A glutamate flanked by exposed valines and a phenylalanine marked the binding site on glycine cleavage system H protein. The starting design, a 90-residue minibinder, met this partly acidic, partly greasy surface with its first and fourth helices. All structures and binding outcomes described here were computed, not measured.

Target sequence: MSQIYFTQDHEWLSVEGQVVTVGITNYAQEQLGDLVFVDLPQSGTKLSKGDAAAVVESVKAASDVYAPLDGEVVEINEALANSPELVNQKAEKEGWLWKMTVQDETQLEGLLDEAAYKTLIG

Starting binder sequence: RTRKERADASVRLRQGFIAEIERGEGLEEPETPESMLAKIQALIDNGEEPNGVTREELEELLAHFKNNPQRLQFFVKTINEYKAKKRASQ

That glutamate, target E57, formed salt bridges with binder R14 and R71 and a hydrogen bond with binder S10. On helix 1, binder R3 and R6 paired with target D39, while helix 4 lay across target V36, F37, A81, N82 and P84. Each round mutated the incumbent, the best binder design up to that point.

## Round 1: position 74

Mutating F to V at position 74 left predicted affinity about the same. The phenylalanine, on helix 4, had rested against target A81, N82 and P84, whereas the smaller valine touched target F37. One nonpolar contact apparently made up for the other, and the starting design remained the incumbent.

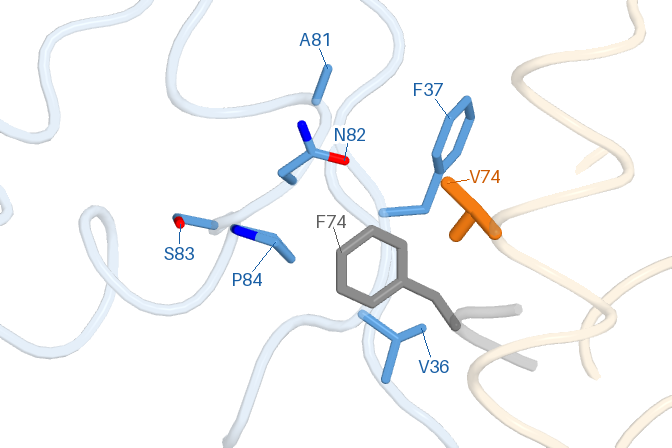
F to V at position 74, with the old side chain in gray, the new one in orange, and target residues including F37, A81, N82 and P84 in blue. These views use one predicted model apiece and draw its polar contacts as dashes; some don't hold up in repeat predictions, and the text doesn't count them.

## Round 2: position 14

With R to M at position 14, on helix 1, the design was predicted to bind better. The arginine had formed a salt bridge with target E57 and hydrogen bonds to the backbone of target S58 and V59. Methionine gave these up and kept only the packing against V59. Elsewhere, binder R3 gained hydrogen bonds to the backbone of target L40 and A53, and binder V11 lost touch with target K60.

Polar contacts must repay the cost of shedding water, so a flexible nonpolar chain may have suited the neighboring valine better, especially as E57 still had binder R71 for a partner. This design became the incumbent.

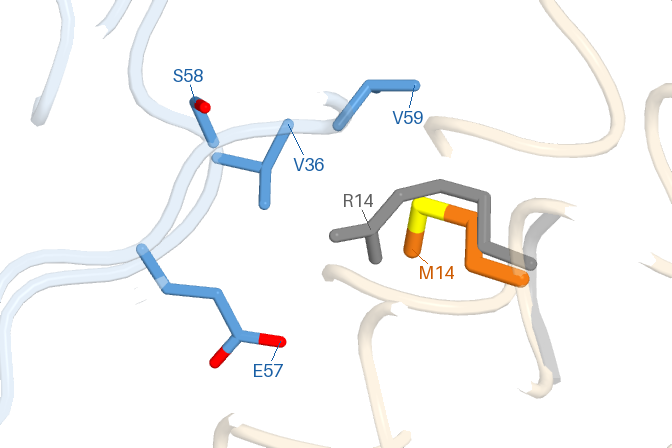
R to M at position 14, beside target V36, E57, S58 and V59.

## Round 3: positions 4 and 71

Combining K to I at position 4 with R to I at position 71 brought a large predicted loss. In the incumbent, K4 on helix 1 lay against target S63 and D64, while R71 on helix 4 leaned on target F37 and paired with target E57. The mutant could not be placed reliably on the target, so there were no new contacts to interpret, and it was discarded.

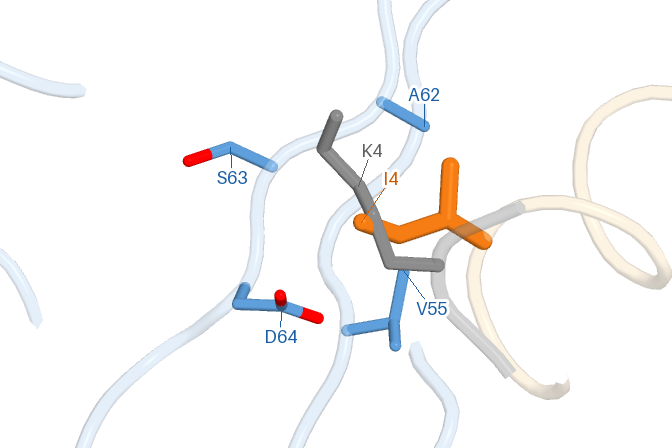
K to I at position 4, with target V55, A62, S63 and D64.

## Round 4: position 4

On its own, K to I at position 4 ranked about level with the incumbent and was not kept. Isoleucine preserved the contacts with target S63 and D64 and added target V55 and A62, although binder R3 lost its hydrogen bond to the backbone of target L40. Since this mutation was tolerated alone, the loss in round 3 probably came from replacing binder R71, either by itself or through the combination.

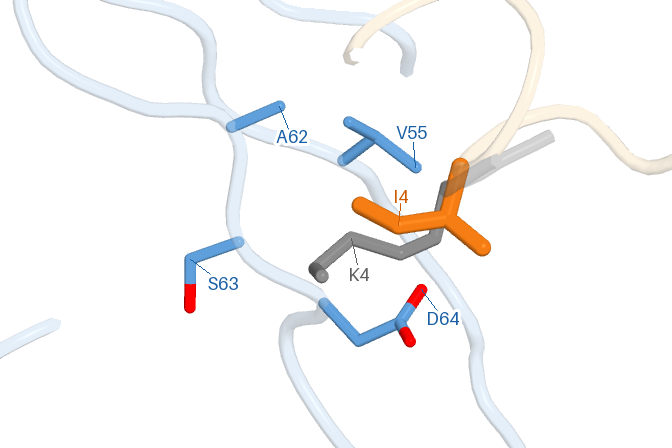
K to I at position 4, near target V55, A62, S63 and D64.

## Round 5: positions 73 and 74

The pairing of Q to E at position 73 and F to T at position 74 was favored by the calculation. Position 73 made no lasting contact with the target before or after. Threonine left the ring's patch on target A81, N82 and P84 and hydrogen-bonded to the backbone of target V36. Binder M14 also gained contact with V36, and binder K77 formed a salt bridge with target E85.

The new contacts suggested a subtly different seating of the helices, but neither mutation was tested alone, so the credit could not be divided. Both were carried forward.

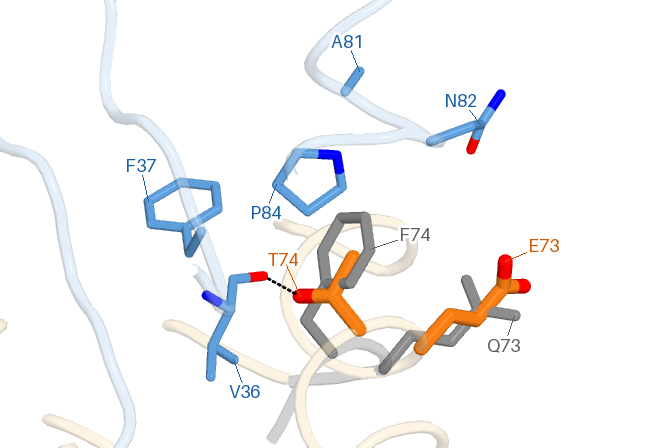
Q to E at position 73 and F to T at position 74, with target V36, F37, A81, N82 and P84.

## Round 6: position 74

T to K at position 74 made no appreciable difference to predicted binding. Lysine abandoned the hydrogen bond to target V36, stretched along target N82 and P84, and bonded to the N82 backbone. Binder M14 picked up contact with target V59, while the bridge from binder K77 to target E85 disappeared. Gains and losses seemed to cancel, and the incumbent kept its threonine.

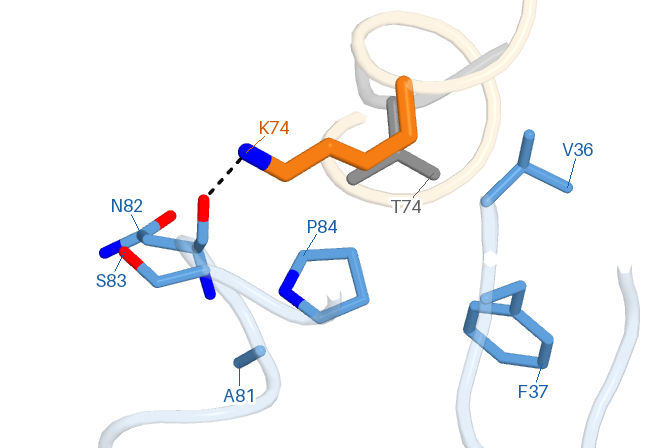
T to K at position 74, among target V36, F37, N82 and P84.

## Round 7: positions 71 and 74

When R to E at position 71 accompanied T to W at position 74, predicted affinity decreased sharply. The glutamate still touched target F37, but it put a negative charge beside target E57, where arginine had made a salt bridge. Tryptophan exchanged the backbone hydrogen bond at target V36 for one at target A81 and covered target N82 and P84. Binder K77 lost its bridge to target E85.

Charge repulsion was the likeliest cause, in keeping with round 3, though the bulky tryptophan may have contributed. Neither mutation was retained.

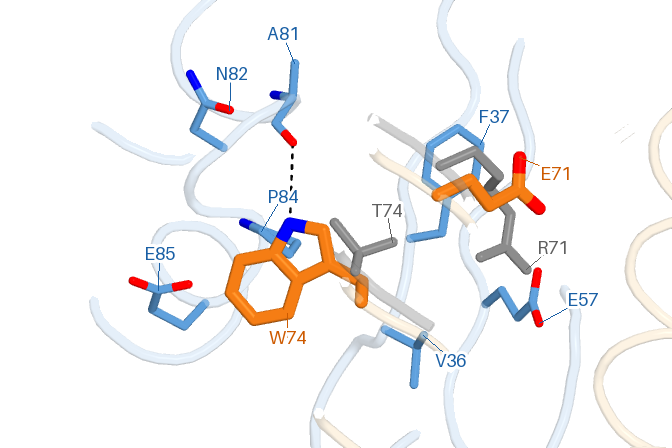
R to E at position 71 and T to W at position 74, with target F37, E57, A81, N82 and P84.

## Round 8: position 3

A design carrying R to Y at position 3 was predicted to bind worse. The arginine, near the start of helix 1, had made a salt bridge with target D39 and a hydrogen bond to the backbone of target A53. Tyrosine stayed against D39 but made neither, and neighboring binder K4 slipped off target A62 and S63.

New contacts from helix 4 to target N82 and V36 did not compensate. This acidic corner seemed to need arginine's charge and hydrogen-bond donors more than bulk, and R3 stayed.

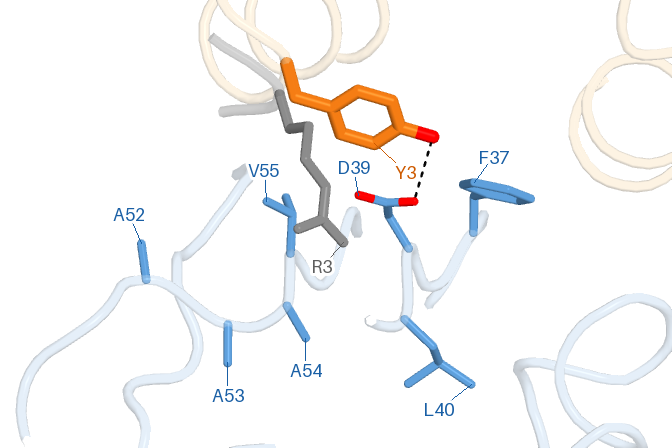
R to Y at position 3, facing target D39, L40, A53 and V55.

## Round 9: position 7

Changing A to R at position 7 was strongly disfavored by the calculation. The alanine, on helix 1, had only grazed target V55, E57 and A62. Arginine pressed against V55 and gained a salt bridge with target D64, while binder K4 lost target A62 and S63 and binder V11 regained target K60.

The contacts alone did not explain so large a loss. Possibly a small side chain was needed here for the helix to lie close to the target. The incumbent was unchanged.

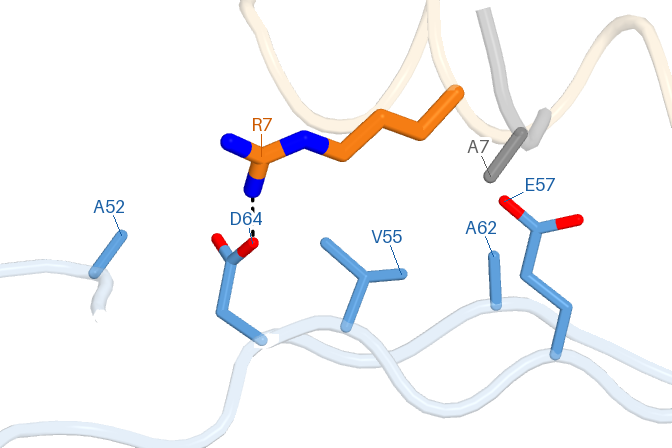
A to R at position 7, with target V55, E57, A62 and D64.

## Round 10: positions 71 and 78

The double mutation of R to L at position 71 and T to I at position 78 ranked far worse and was dropped. Leucine touched target V36 and F37 but could not pair with target E57, and isoleucine sat against V36 as threonine had. Binder M14 and T74 both lost their hold on V36, and binder K77 parted from target E85.

The isoleucine's share was unknown. Still, replacing binder R71 had again coincided with a large predicted loss, suggesting that nonpolar packing was no substitute for its salt bridge.

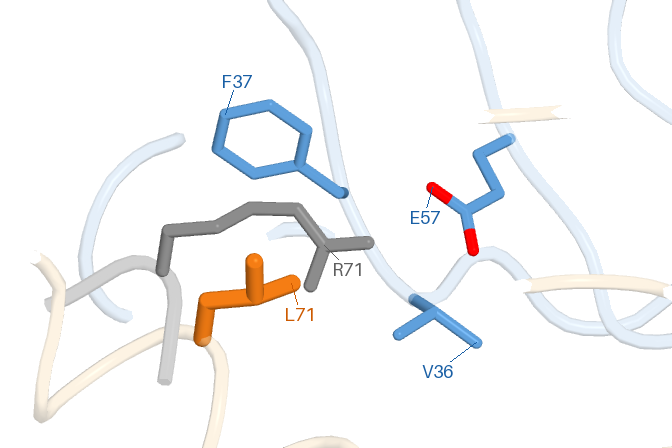
R to L at position 71, next to target V36, F37 and E57.

## Round 11: position 74

T to L at position 74 produced a predicted gain. Leucine surrendered the hydrogen bond to the backbone of target V36 and settled against target P84. The bridge from binder K77 to target E85 was lost, but binder R6 paired with target D39 and binder Q70 hydrogen-bonded to target N82.

Proline's ring offers a nonpolar surface, which leucine may have matched better than the charged lysine of round 6. The contacts gained elsewhere could also have helped. The leucine design became the incumbent.

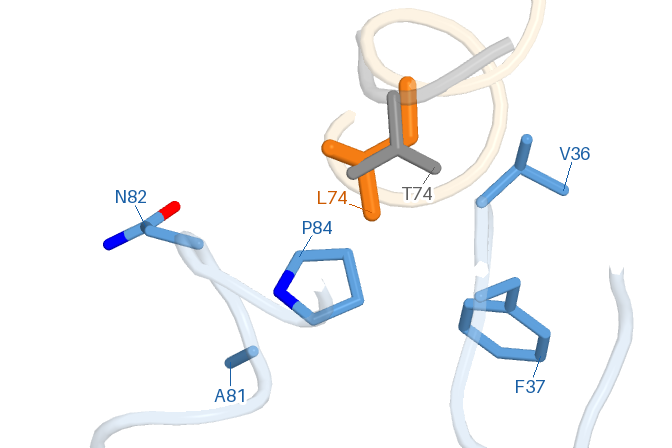
T to L at position 74, with target V36, F37, A81, N82 and P84.

## Round 12: position 56

Predicted affinity held roughly steady after E to D at position 56. This residue lay on helix 3, and neither acid engaged the target consistently. Binder R6 lost its salt bridge with target D39 at no evident cost, hinting that this bridge was dispensable. The mutation was not adopted.

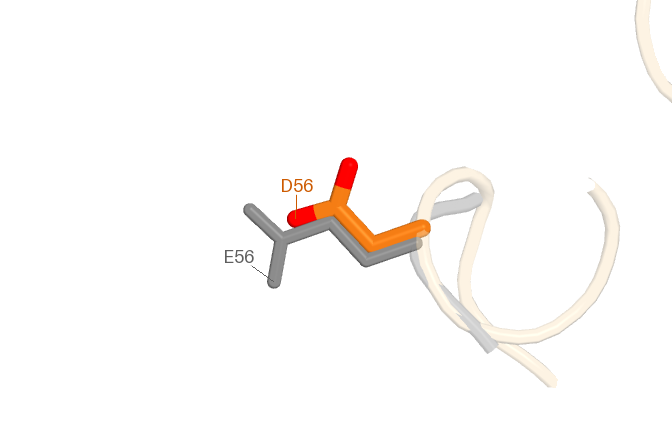
E to D at position 56, with no target residue near enough to show.

## Round 13: position 70

The calculation was indifferent to Q to N at position 70, on helix 4. Glutamine had hydrogen-bonded to target N82, and the shorter asparagine bonded to the backbone of target A81 instead. Either amide could apparently find a partner on this target helix, so the incumbent stood.

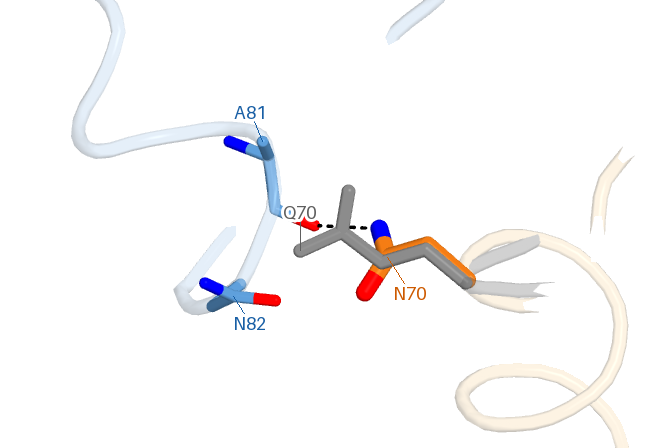
Q to N at position 70, beside target A81 and N82.

## Round 14: positions 10 and 74

Together, S to V at position 10 and L to F at position 74 decreased predicted affinity. On helix 1, valine replaced serine's hydrogen bond to target E57 with simple packing. Phenylalanine spread over target A81, N82 and P84, where leucine had met only P84, and binder R6 lost its bridge to target D39.

Crowding a carboxylate with a nonpolar group is often costly, but the larger ring may also have fitted less well. The effects could not be separated, and both mutations were set aside.

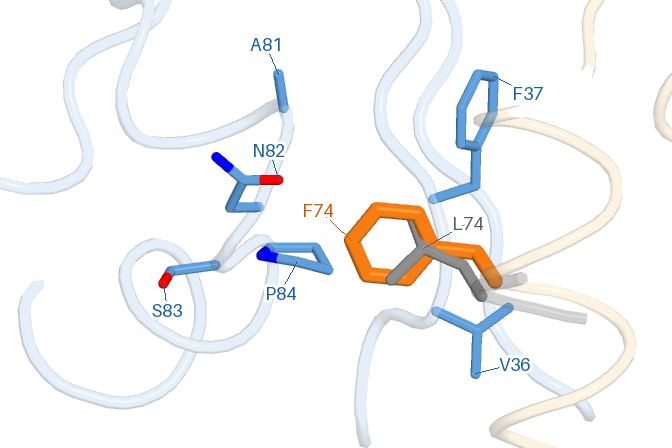
L to F at position 74, with target V36, F37, A81, N82 and P84.

## Round 15: position 2

T to S at position 2 gave neither a predicted gain nor a loss. In the loop before helix 1, neither side chain kept contact with the target, so removing a methyl group presumably had little to disturb. The incumbent retained T2.

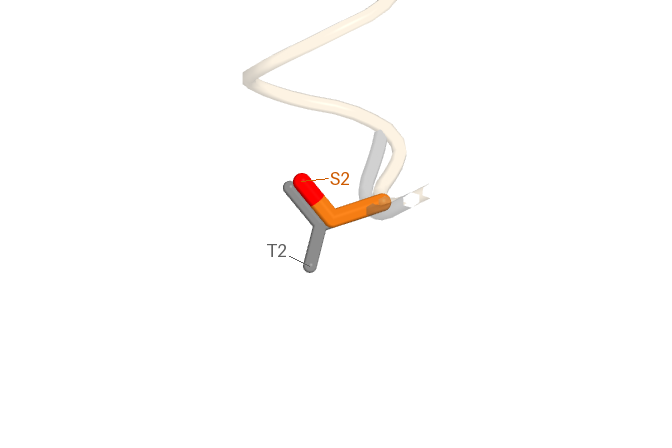
T to S at position 2, too far from the target for any of its residues to appear.

## Round 16: positions 4 and 8

With K to E at position 4 and D to S at position 8, the design ranked worse. Lysine had lain along target A62, S63 and D64, but glutamate touched only D64. Position 8, also on helix 1, just brushed A62 in either form. Binder R3 lost its bond to the backbone of target L40, and binder R6 its bridge to target D39.

Since isoleucine had been tolerated at position 4, bringing an acid toward target D64 was a likelier cause than losing the positive charge, although the serine was never tested alone. Neither change was kept.

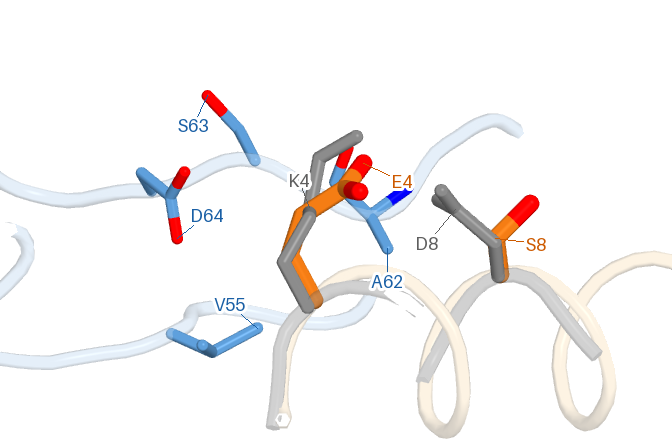
K to E at position 4 and D to S at position 8, with target V55, A62, S63 and D64.

## Round 17: positions 3 and 15

A mutant with R to Y at position 3 and Q to F at position 15 was predicted to bind far worse. In the incumbent, R3 had held target D39 and the backbone of target L40 and A53, while Q15 had hydrogen-bonded to the backbone of target V59. No trustworthy arrangement of the mutant complex emerged.

The tyrosine alone had caused a smaller loss in an earlier incumbent, so removing polar anchors from both ends of the helix 1 contact may have compounded the damage. The incumbent stayed in place.

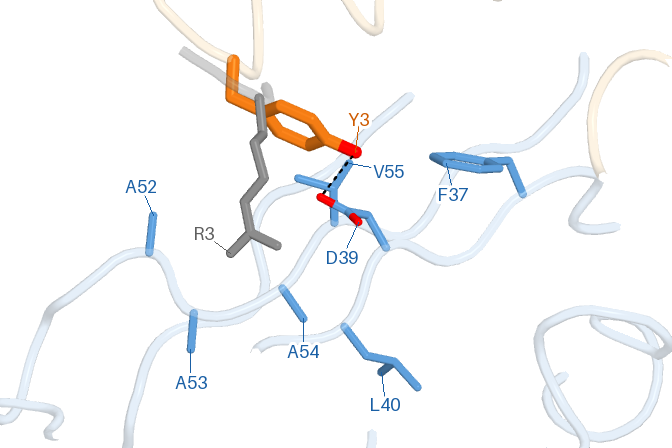
R to Y at position 3, near target D39, L40, A53 and V55.

## What the predictions favored

The best design was the incumbent from round 11, which was predicted to bind far better than the start and had a confidently modelled interface. It carried R to M at position 14, Q to E at position 73 and F to L at position 74.

Final binder sequence: RTRKERADASVRLMQGFIAEIERGEGLEEPETPESMLAKIQALIDNGEEPNGVTREELEELLAHFKNNPQRLELFVKTINEYKAKKRASQ

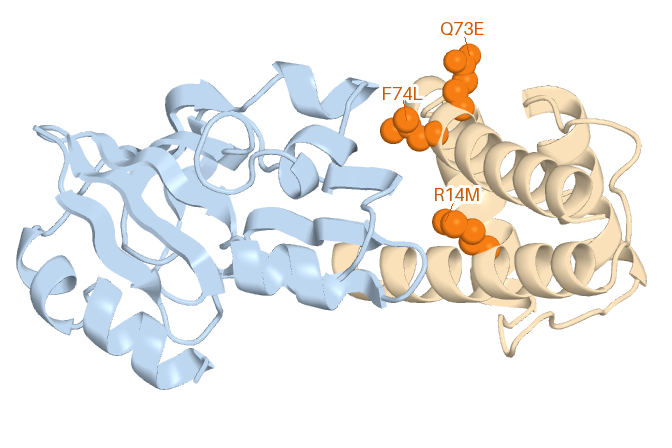
The final complex, with the target in pale blue, the binder in pale orange, and side chains that differ from the start as orange spheres.

The predictions favored arginines aimed at the target's acids: binder R3 at target D39 and the nearby backbone, and binder R71 across target F37 to E57, although R71 was only ever changed alongside another residue. They also favored medium-sized nonpolar side chains, with binder M14 against target V36 and V59 and binder L74 against target P84. Binder S10 and Q15 supplied hydrogen bonds that appeared worth keeping, on the evidence of paired mutations. Binder V11, I18, T78 and Y82 completed the modelled packing, but were not probed individually.

Binder position 4 accepted lysine or isoleucine, position 70 accepted either amide, and conservative changes away from the interface did little. The calculation disfavored designs that replaced R3 or R71, put arginine in place of the small A7, or set an acid beside target E57 or D64. Extra salt bridges were no guarantee of a predicted gain: the preferred binder combined positive charge at positions 3 and 71 with nonpolar packing at positions 14 and 74.